Side-chain variants of a nanobody modelled against an HdeA/HdeB family protein

The target was an HdeA/HdeB family protein from Roseobacteraceae: MRNLTIASCLSLVVLSSPVFADKAEECQLQADIVTRATELRIERNSQKKTLEIMTSGEDEAVAEAYIGAVPAIVDWIYTLKRKELKQEVGPGESYYSSCVAQ

The starting binder was a nanobody (VHH): DVQLVESGGGLVQAGGSLRLSCAASGFTSGDLGAYWGRQAPGKGREWVSGISYDGSVTAYASSVKGRFTISRDNAKNTLYLQMNNLKPEDTALYYCARFSSRYSGKGTFAGSHWGQGTQVTVSS

In silico complex, binder last:
């Protein structure tokens, strides 16, 4: 069971309660956006094309509640050197570590 | 020191309009995109709109697309959110956020800075 809710049943009603959202989950959702932007840039999409894809509402890597973060994350990813994109510990994992440390 | 101050919230009837502003200080060259989030009582934070560093690309959550317009004035270091055709479900505390970025060969992201928020209340 991957949900960290304290639900005593299979209902996910507790997961819809933002009072119990944790920082690690928010950081992971943002890191998923970072990873997706990295993938699209490695595939040589232009910054504009990447933004179109990630703001389309059809990209499963972008949670609807976080679509507003896409331009800022993509701006950052498109400033990196290609070697930084292809590191074994990529930008998404680095972002997650920094996010949770805050 | 980085500070963000939101303003322009208030009470408005459904169908009305408001314009939010976010004044930033302490940011320097290297600022990246910015965004508006909102949080209604008892709900998670939703990041409803974002804008690239130069203002050329915007993004909107489906719940606000066509009604809200994000913009920025980099000379004044200010972010705006024009909200039209407001609905009761738009009632929330609205926050601006700016990314301060620092990167090296390691790709470190310094994280978001958040303001205190400005309340928007839409009555039916």
């Amino acid at each position: 069971m991957r949900n960290l809710t304290i639900a005593s049943c299979l209902s996910l009603v507790v997961l819809s309660s933002p009072v119990f959202a944790d920082k690690a989950e928010e950081c992971q959702l943002q890191a998923d956006i970072v990873t997706r932007a990295t993938e699209l840039r490695i595939e040589r999409n232009s910054q504009k094309k990447t933004l179109e894809i990630m703001t389309s509402g059809e990209d499963e890597a972008v949670a609807e509640a976080y679509i507003g973060a896409v331009p800022a994350i993509v701006d950052w990813i498109y400033t990196l050197k290609r070697k930084e994109l292809k590191q074994e510990v990529g930008p998404g994992e680095s972002y997650y570590s920094s996010c949770v440390a805050q | 020191d980085v500070q963000l101050v939101e303003s322009g919230g208030g009470l408005v009837q459904a169908g009305g309009s408001l314009r939010l502003s976010c004044a930033a200080s302490g940011f320097t060259s290297g600022d990246l995109g910015a965004y508006w989030g909102r949080q209604a009582p008892g709900k998670g934070r939703e990041w409803v709109s974002g804008i690239s560093y130069d203002g050329s690309v915007t993004a909107y959550a489906s719940s606000v697309k066509g009604r809200f317009t994000i913009s920025r004035d980099n000379a004044k270091n200010t972010l705006y959110l024009q909200m039209n055709n407001l609905k009761p479900e738009d009632t929330a505390l609205y926050y601006c956020a700016r990314f301060s970025s620092r990167y090296s060969g390691k790709g470190t992201f310094a994280g978001s800075h958040w303001g205190q928020g400005t309340q928007v209340t839409v009555s039916s």

The site was largely helical. In the starting complex, the binder's framework residue W47 and its CDR2 lay along target residues A65 to D75, while CDR3 reached target A72, I73, E84, Q87 and Y95. All complexes were modelled, and the outcomes drawn from them were predictions rather than measurements. Numbering is sequential along each chain and follows no antibody scheme. Each step mutated the best binder so far, called the parent, and was compared with it.

The first step, G50→Y, ranked far lower than the parent. In CDR2, the glycine had only grazed target G68 and P71, and with tyrosine the binder could not be placed reliably. A large ring probably had no room so near the target helix, and glycine was retained.

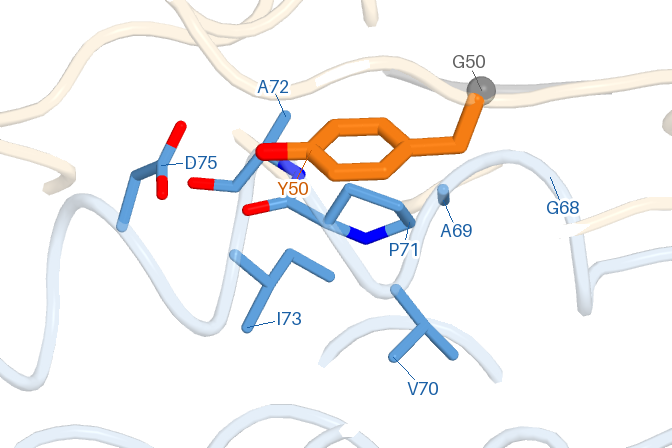
G50→Y laid onto the parent's pose near target G68, P71 and A72, with the old side chain gray, the new one orange and target residues blue. In every panel, a dashed line is a polar contact in that particular model; the text goes by what most predictions agree on, which may be fewer bonds.

F99→L, in CDR3, was predicted to improve binding. Leucine kept the phenylalanine's contacts with target A72 and I73 and added W76, although binder G105 lost a backbone hydrogen bond to target E84. The smaller, branched side chain may have fitted this hydrophobic patch better than a flat ring. This variant became the parent.

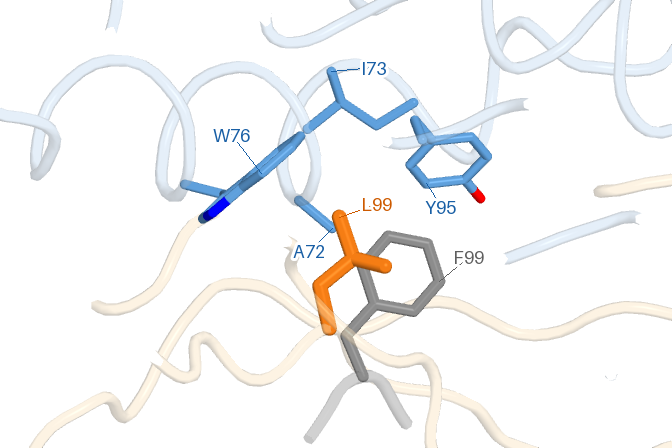
F99→L among target A72, I73, W76 and Y95.

Together, Y103→W and G107→S left predicted affinity about the same. Tryptophan brushed target E84 as tyrosine had, and position 107 exchanged a marginal contact with target Q87 for one with L80. Neither CDR3 mutation added a substantial interaction, and neither was kept.

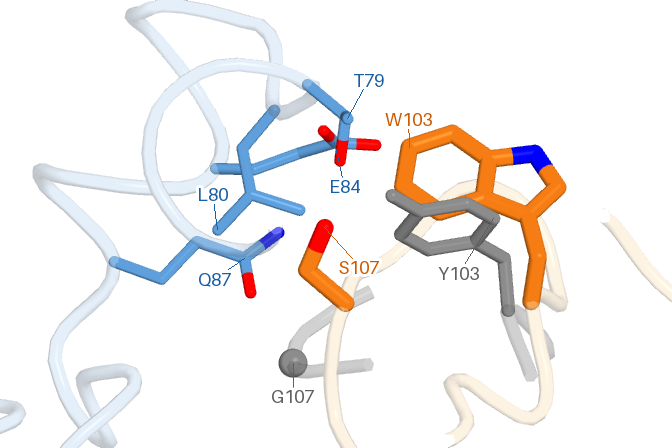
Y103→W and G107→S with target T79, L80, E84 and Q87.

Predicted affinity decreased sharply with V57→K and R102→Y, and the pair was discarded. Lysine still lay against target L51, but the binder shifted and its Y53 stopped packing against target D75. Position 102 in CDR3 had no persistent target contact in either form. A charged side chain may suit the target leucine less well than valine does, but the two mutations were not tested separately.

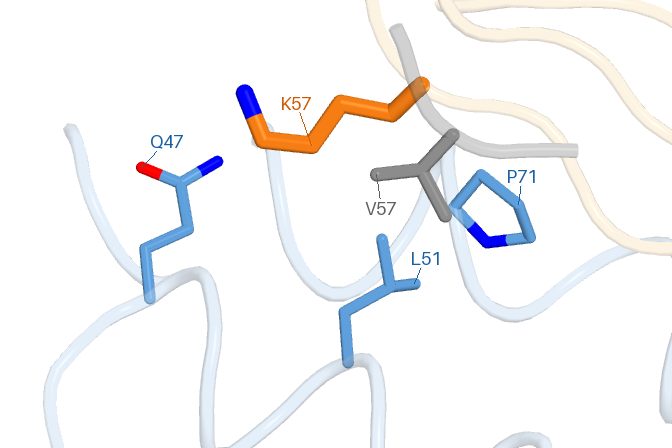
V57→K near target Q47, L51 and P71.

S112→I, in CDR3, ranked far higher. Serine had scarcely reached target Y95, whereas isoleucine packed against Y95, S98, C99 and Q102 and made a backbone hydrogen bond to Q102. As the pose shifted, binder W47 and T108 gained hydrogen bonds to target Q30 and Q87, respectively, and binder F109 met target V89, while binder Y53 lost its packing against target D75. Covering this stretch of target helix with a nonpolar side chain plausibly seated the whole binder better. The mutation was carried forward.

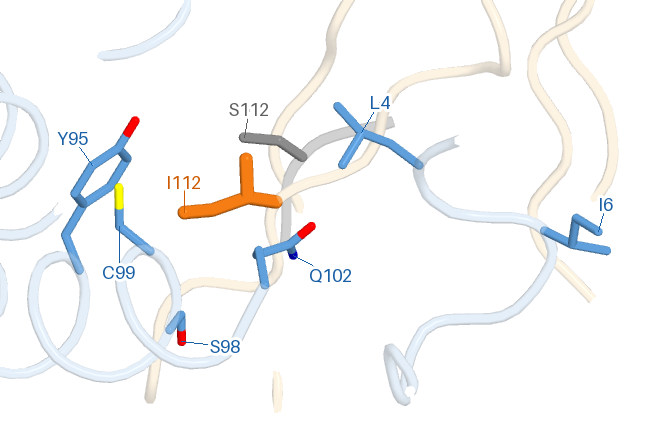
S112→I beside target Y95, S98, C99 and Q102.

Y103→L was predicted to impair binding severely and was dropped. The tyrosine's faint contact with target E84 disappeared, binder T108 lost its hydrogen bonds to target E84 and Q87, and binder Y35 left target G68. Since tryptophan had been tolerated in an earlier pair, an aromatic ring here may support the shape of CDR3.

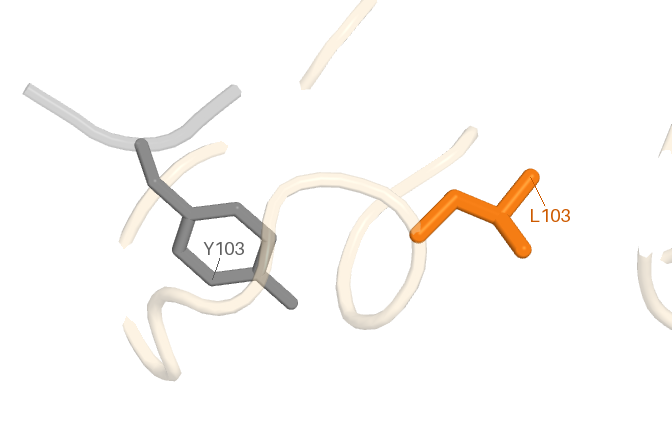
Y103→L, with the parent laid onto the variant's pose and no target residue near enough to draw.

With I112→L, the ranking hardly moved. Leucine retained the packing against target Y95 and C99, but engaged S98 and Q102 through backbone hydrogen bonds alone. Binder L99 gained contact with target Y95, while binder A110 lost a backbone hydrogen bond to target S98. The patch appeared to accept either isomer, and isoleucine stayed.

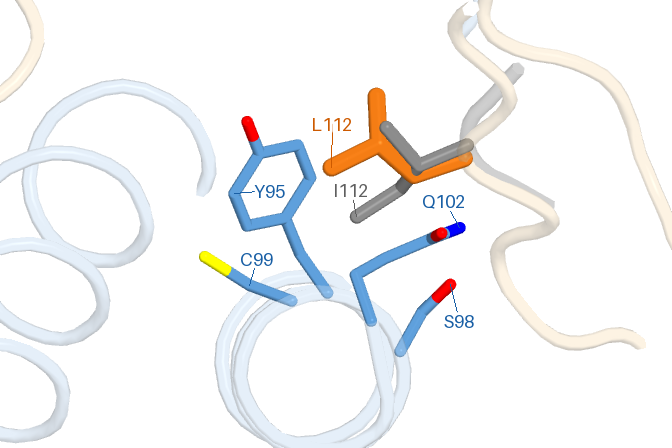
I112→L with target Y95, S98, C99 and Q102.

S101→P, in CDR3, ranked lower and was not kept. Serine had hydrogen-bonded to target W76, whereas proline, which has no hydroxyl, made no lasting target contact. Binder E46, T108 and F109 also lost contacts with target A65, Q87 and V89, respectively. Both the missing bond and proline's constraint on the backbone could have contributed.

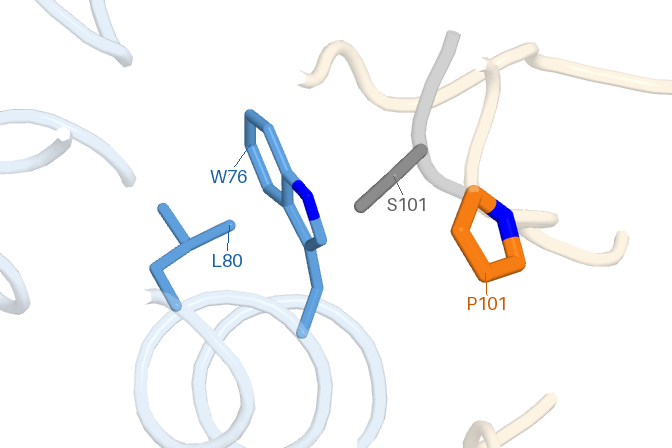
S101→P near target W76 and L80.

G50→S caused a large decrease in predicted affinity. In this parent, glycine formed a backbone-to-backbone hydrogen bond with target G68. Serine bonded to the same target backbone and packed against P71, but the binder adopted a different pose. Taken with the tyrosine result, this suggested that even a small side chain disturbed the close approach of the two chains. Glycine again remained.

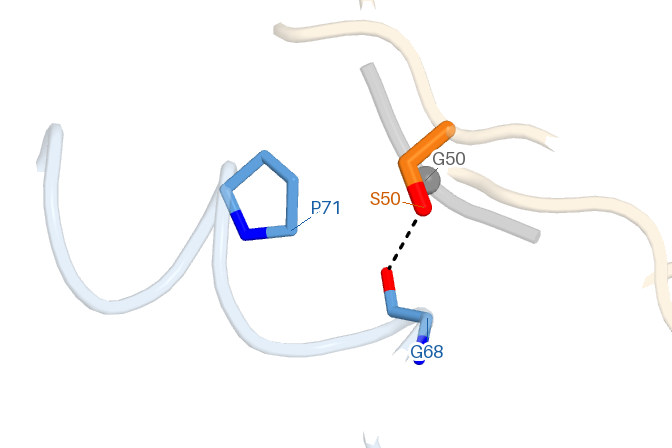
G50→S beside target G68 and P71.

The combination of S29→F and G111→E was predicted to improve binding. Position 29 in CDR1 had no stable target contact before or after, and the new glutamate in CDR3 only skimmed target S98, where glycine had made no steady contact. Elsewhere, binder Y53, L99 and A110 gained packing against target D75, Y95 and S94, respectively, while binder Y35 lost it against target G68. The benefit may therefore have been indirect, and it could not be assigned to either mutation. Both entered the parent.

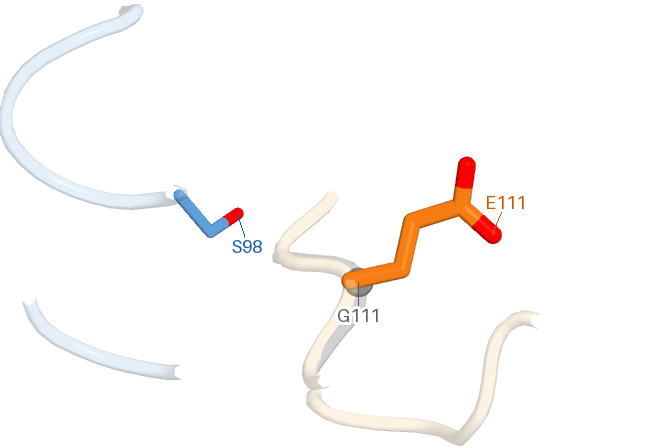
G111→E next to target S98.

F109→T ranked about level with the parent. Phenylalanine had rested against target V89 and S94, whereas threonine made only glancing contact with W76 and S94, and binder A110 also lost its packing against target S94. The ring seemed dispensable despite its contacts, but the parent was unchanged.

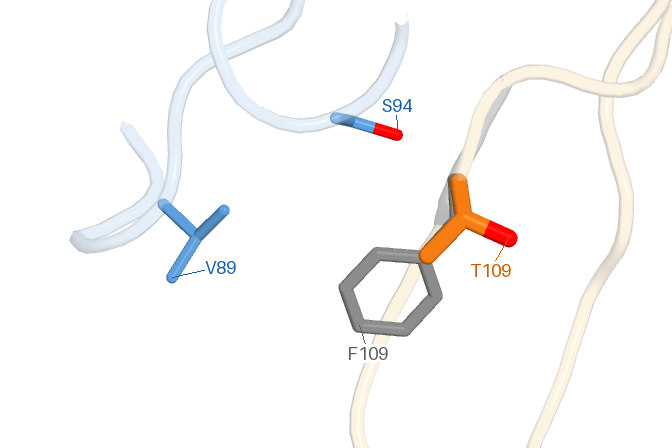
F109→T near target V89 and S94.

Pairing T108→S with I112→M made little difference to predicted binding. Serine kept the packing against target E84 and the backbone bond to Q87, but lost the hydrogen bond to E84. Methionine covered target Y95, S98 and C99 without the backbone bond to Q102. The preserved packing may have mattered more than those two bonds. Neither mutation was adopted.

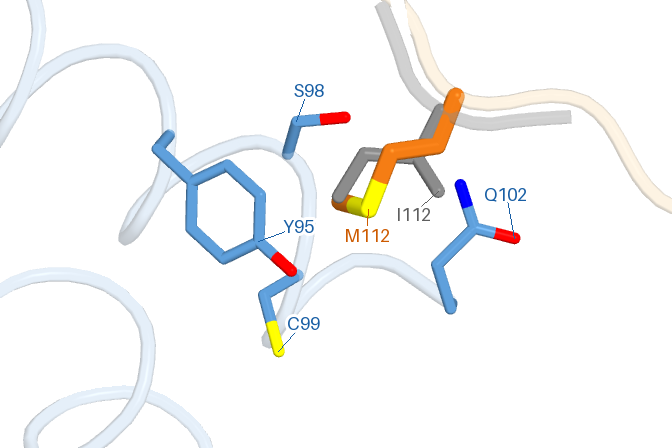
I112→M among target Y95, S98, C99 and Q102.

Y35→G, in CDR1, left the ranking essentially unchanged and was set aside. Removing the ring ended its packing against target A69 and A72, and binder L32 and W114 lost contact with target D75 and Q102, respectively. Binder W47 and L99 both gained contact with target A72, which may have compensated.

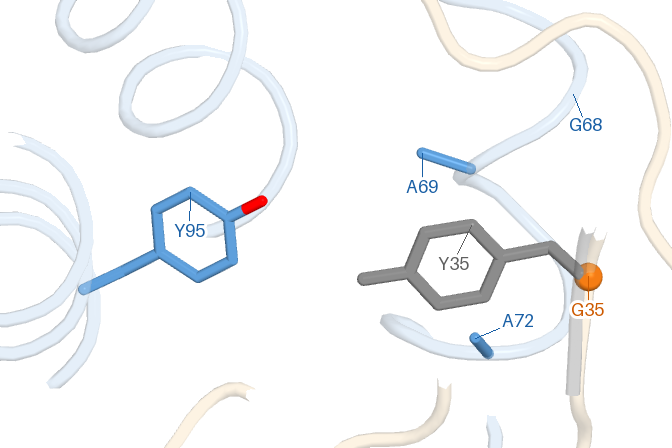
Y35→G with target G68, A69, A72 and Y95.

S101→L ranked far lower, so serine stayed. Leucine replaced the hydrogen bond to target W76 with packing against W76 and L80. Binder R45 gained a backbone bond to target E26, while binder L32 came away from target D75. Because proline and leucine both lost the bond to the tryptophan and both ranked lower, the position appeared to favor a small polar group, even among hydrophobic neighbors.

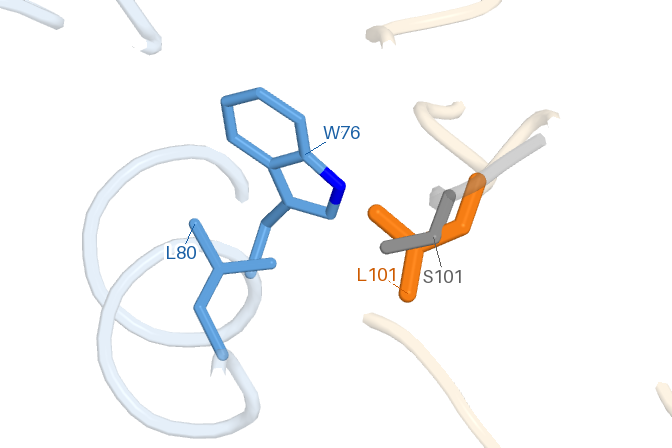
S101→L beside target W76 and L80.

Predicted affinity held roughly steady with I112→V. The shorter side chain kept the packing against target Y95 and the backbone bond to Q102, but no longer packed against S98 or C99. Nonpolar contact with target Y95 was common to all four hydrophobic residues tried here and was probably the main requirement. The parent kept isoleucine.

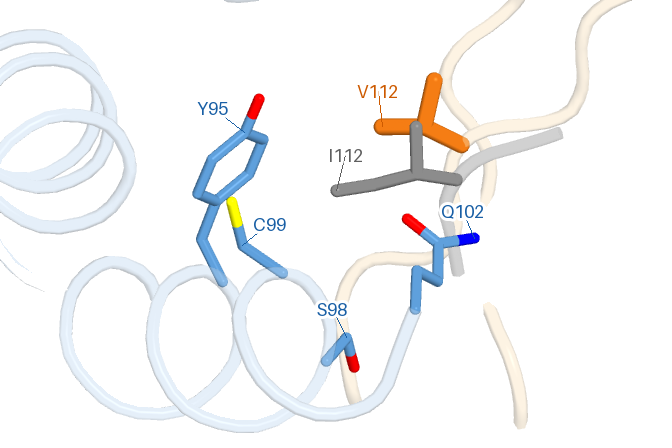
I112→V near target Y95, S98, C99 and Q102.

A59→V, in CDR2, was predicted neither to improve nor to impair binding appreciably. Alanine had packed against target P71 alone, and valine extended this to T55, I67 and G68. There seemed to be room for the extra methyl groups, but the wider contact brought no clear advantage, and alanine was retained.

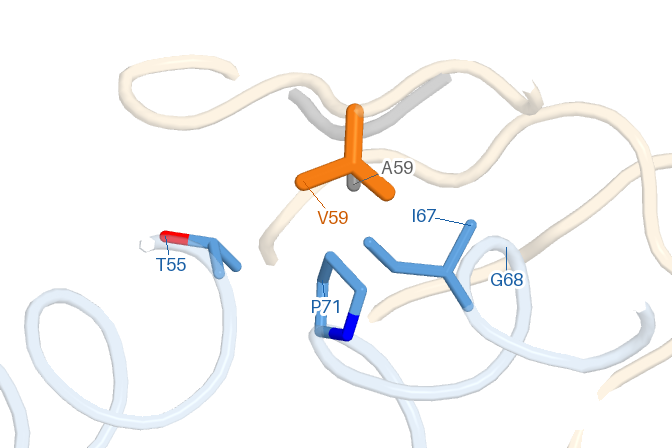
A59→V among target T55, I67, G68 and P71.

I51→Y with S52→E decreased predicted affinity. Both original CDR2 residues had touched the target only lightly, as did the new tyrosine. Glutamate hydrogen-bonded to target Q47 and packed against L51 and D75, placing its negative charge near that of D75, and binder L32 lost contact with target W76. Repulsion may have outweighed the new bond, although the tyrosine could also have been responsible. Neither mutation was kept.

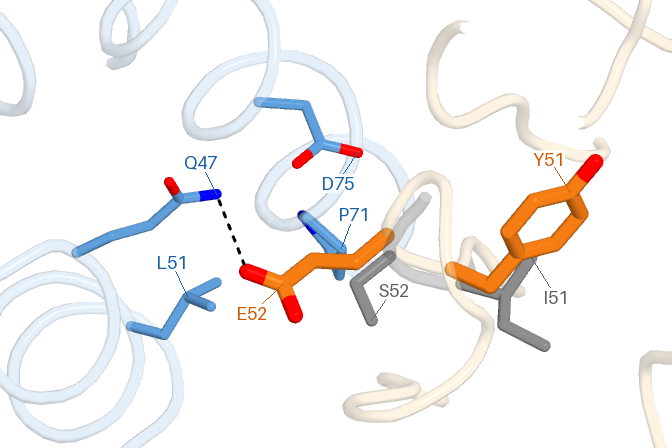
I51→Y and S52→E with target Q47, L51, P71 and D75.

The best design overall carried S29→F, F99→L, G111→E and S112→I. It ranked far higher than the start, and its interface was modelled with confidence.

Its sequence was: DVQLVESGGGLVQAGGSLRLSCAASGFTFGDLGAYWGRQAPGKGREWVSGISYDGSVTAYASSVKGRFTISRDNAKNTLYLQMNNLKPEDTALYYCARLSSRYSGKGTFAEIHWGQGTQVTVSS

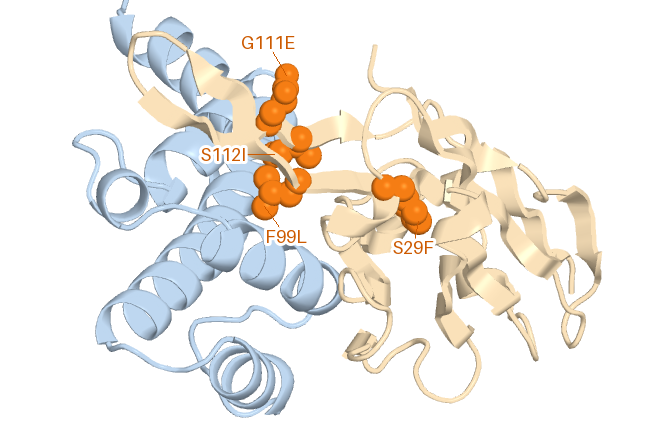
The whole final complex, with the target pale blue, the binder pale orange and the side chains that differ from the start as orange spheres.

Overall, the predictions favored a binder that set aliphatic CDR3 side chains against the target's helices. These were leucine at 99, against target I73, W76 and Y95, and isoleucine or a similar hydrophobic residue at 112, against target Y95. They also favored glycine at 50 beside target G68, serine at 101 for its hydrogen bond to target W76, and an aromatic residue at 103. Binder W47, lying against target Q30 and Y66, and the backbone bonds from binder G33 and Y53 to target D75 were part of both the starting and final interfaces, but those positions were never varied. F29 and E111 were favored as a pair, while binder positions 35, 59 and 109 tolerated the replacements tried.

The predictions argued against adding a side chain at 50, placing proline or leucine at 101, and replacing the ring at 103 with leucine. Less certainly, because the evidence came from paired mutations, they disfavored lysine at 57 beside target L51 and an acidic residue at 52 near target D75.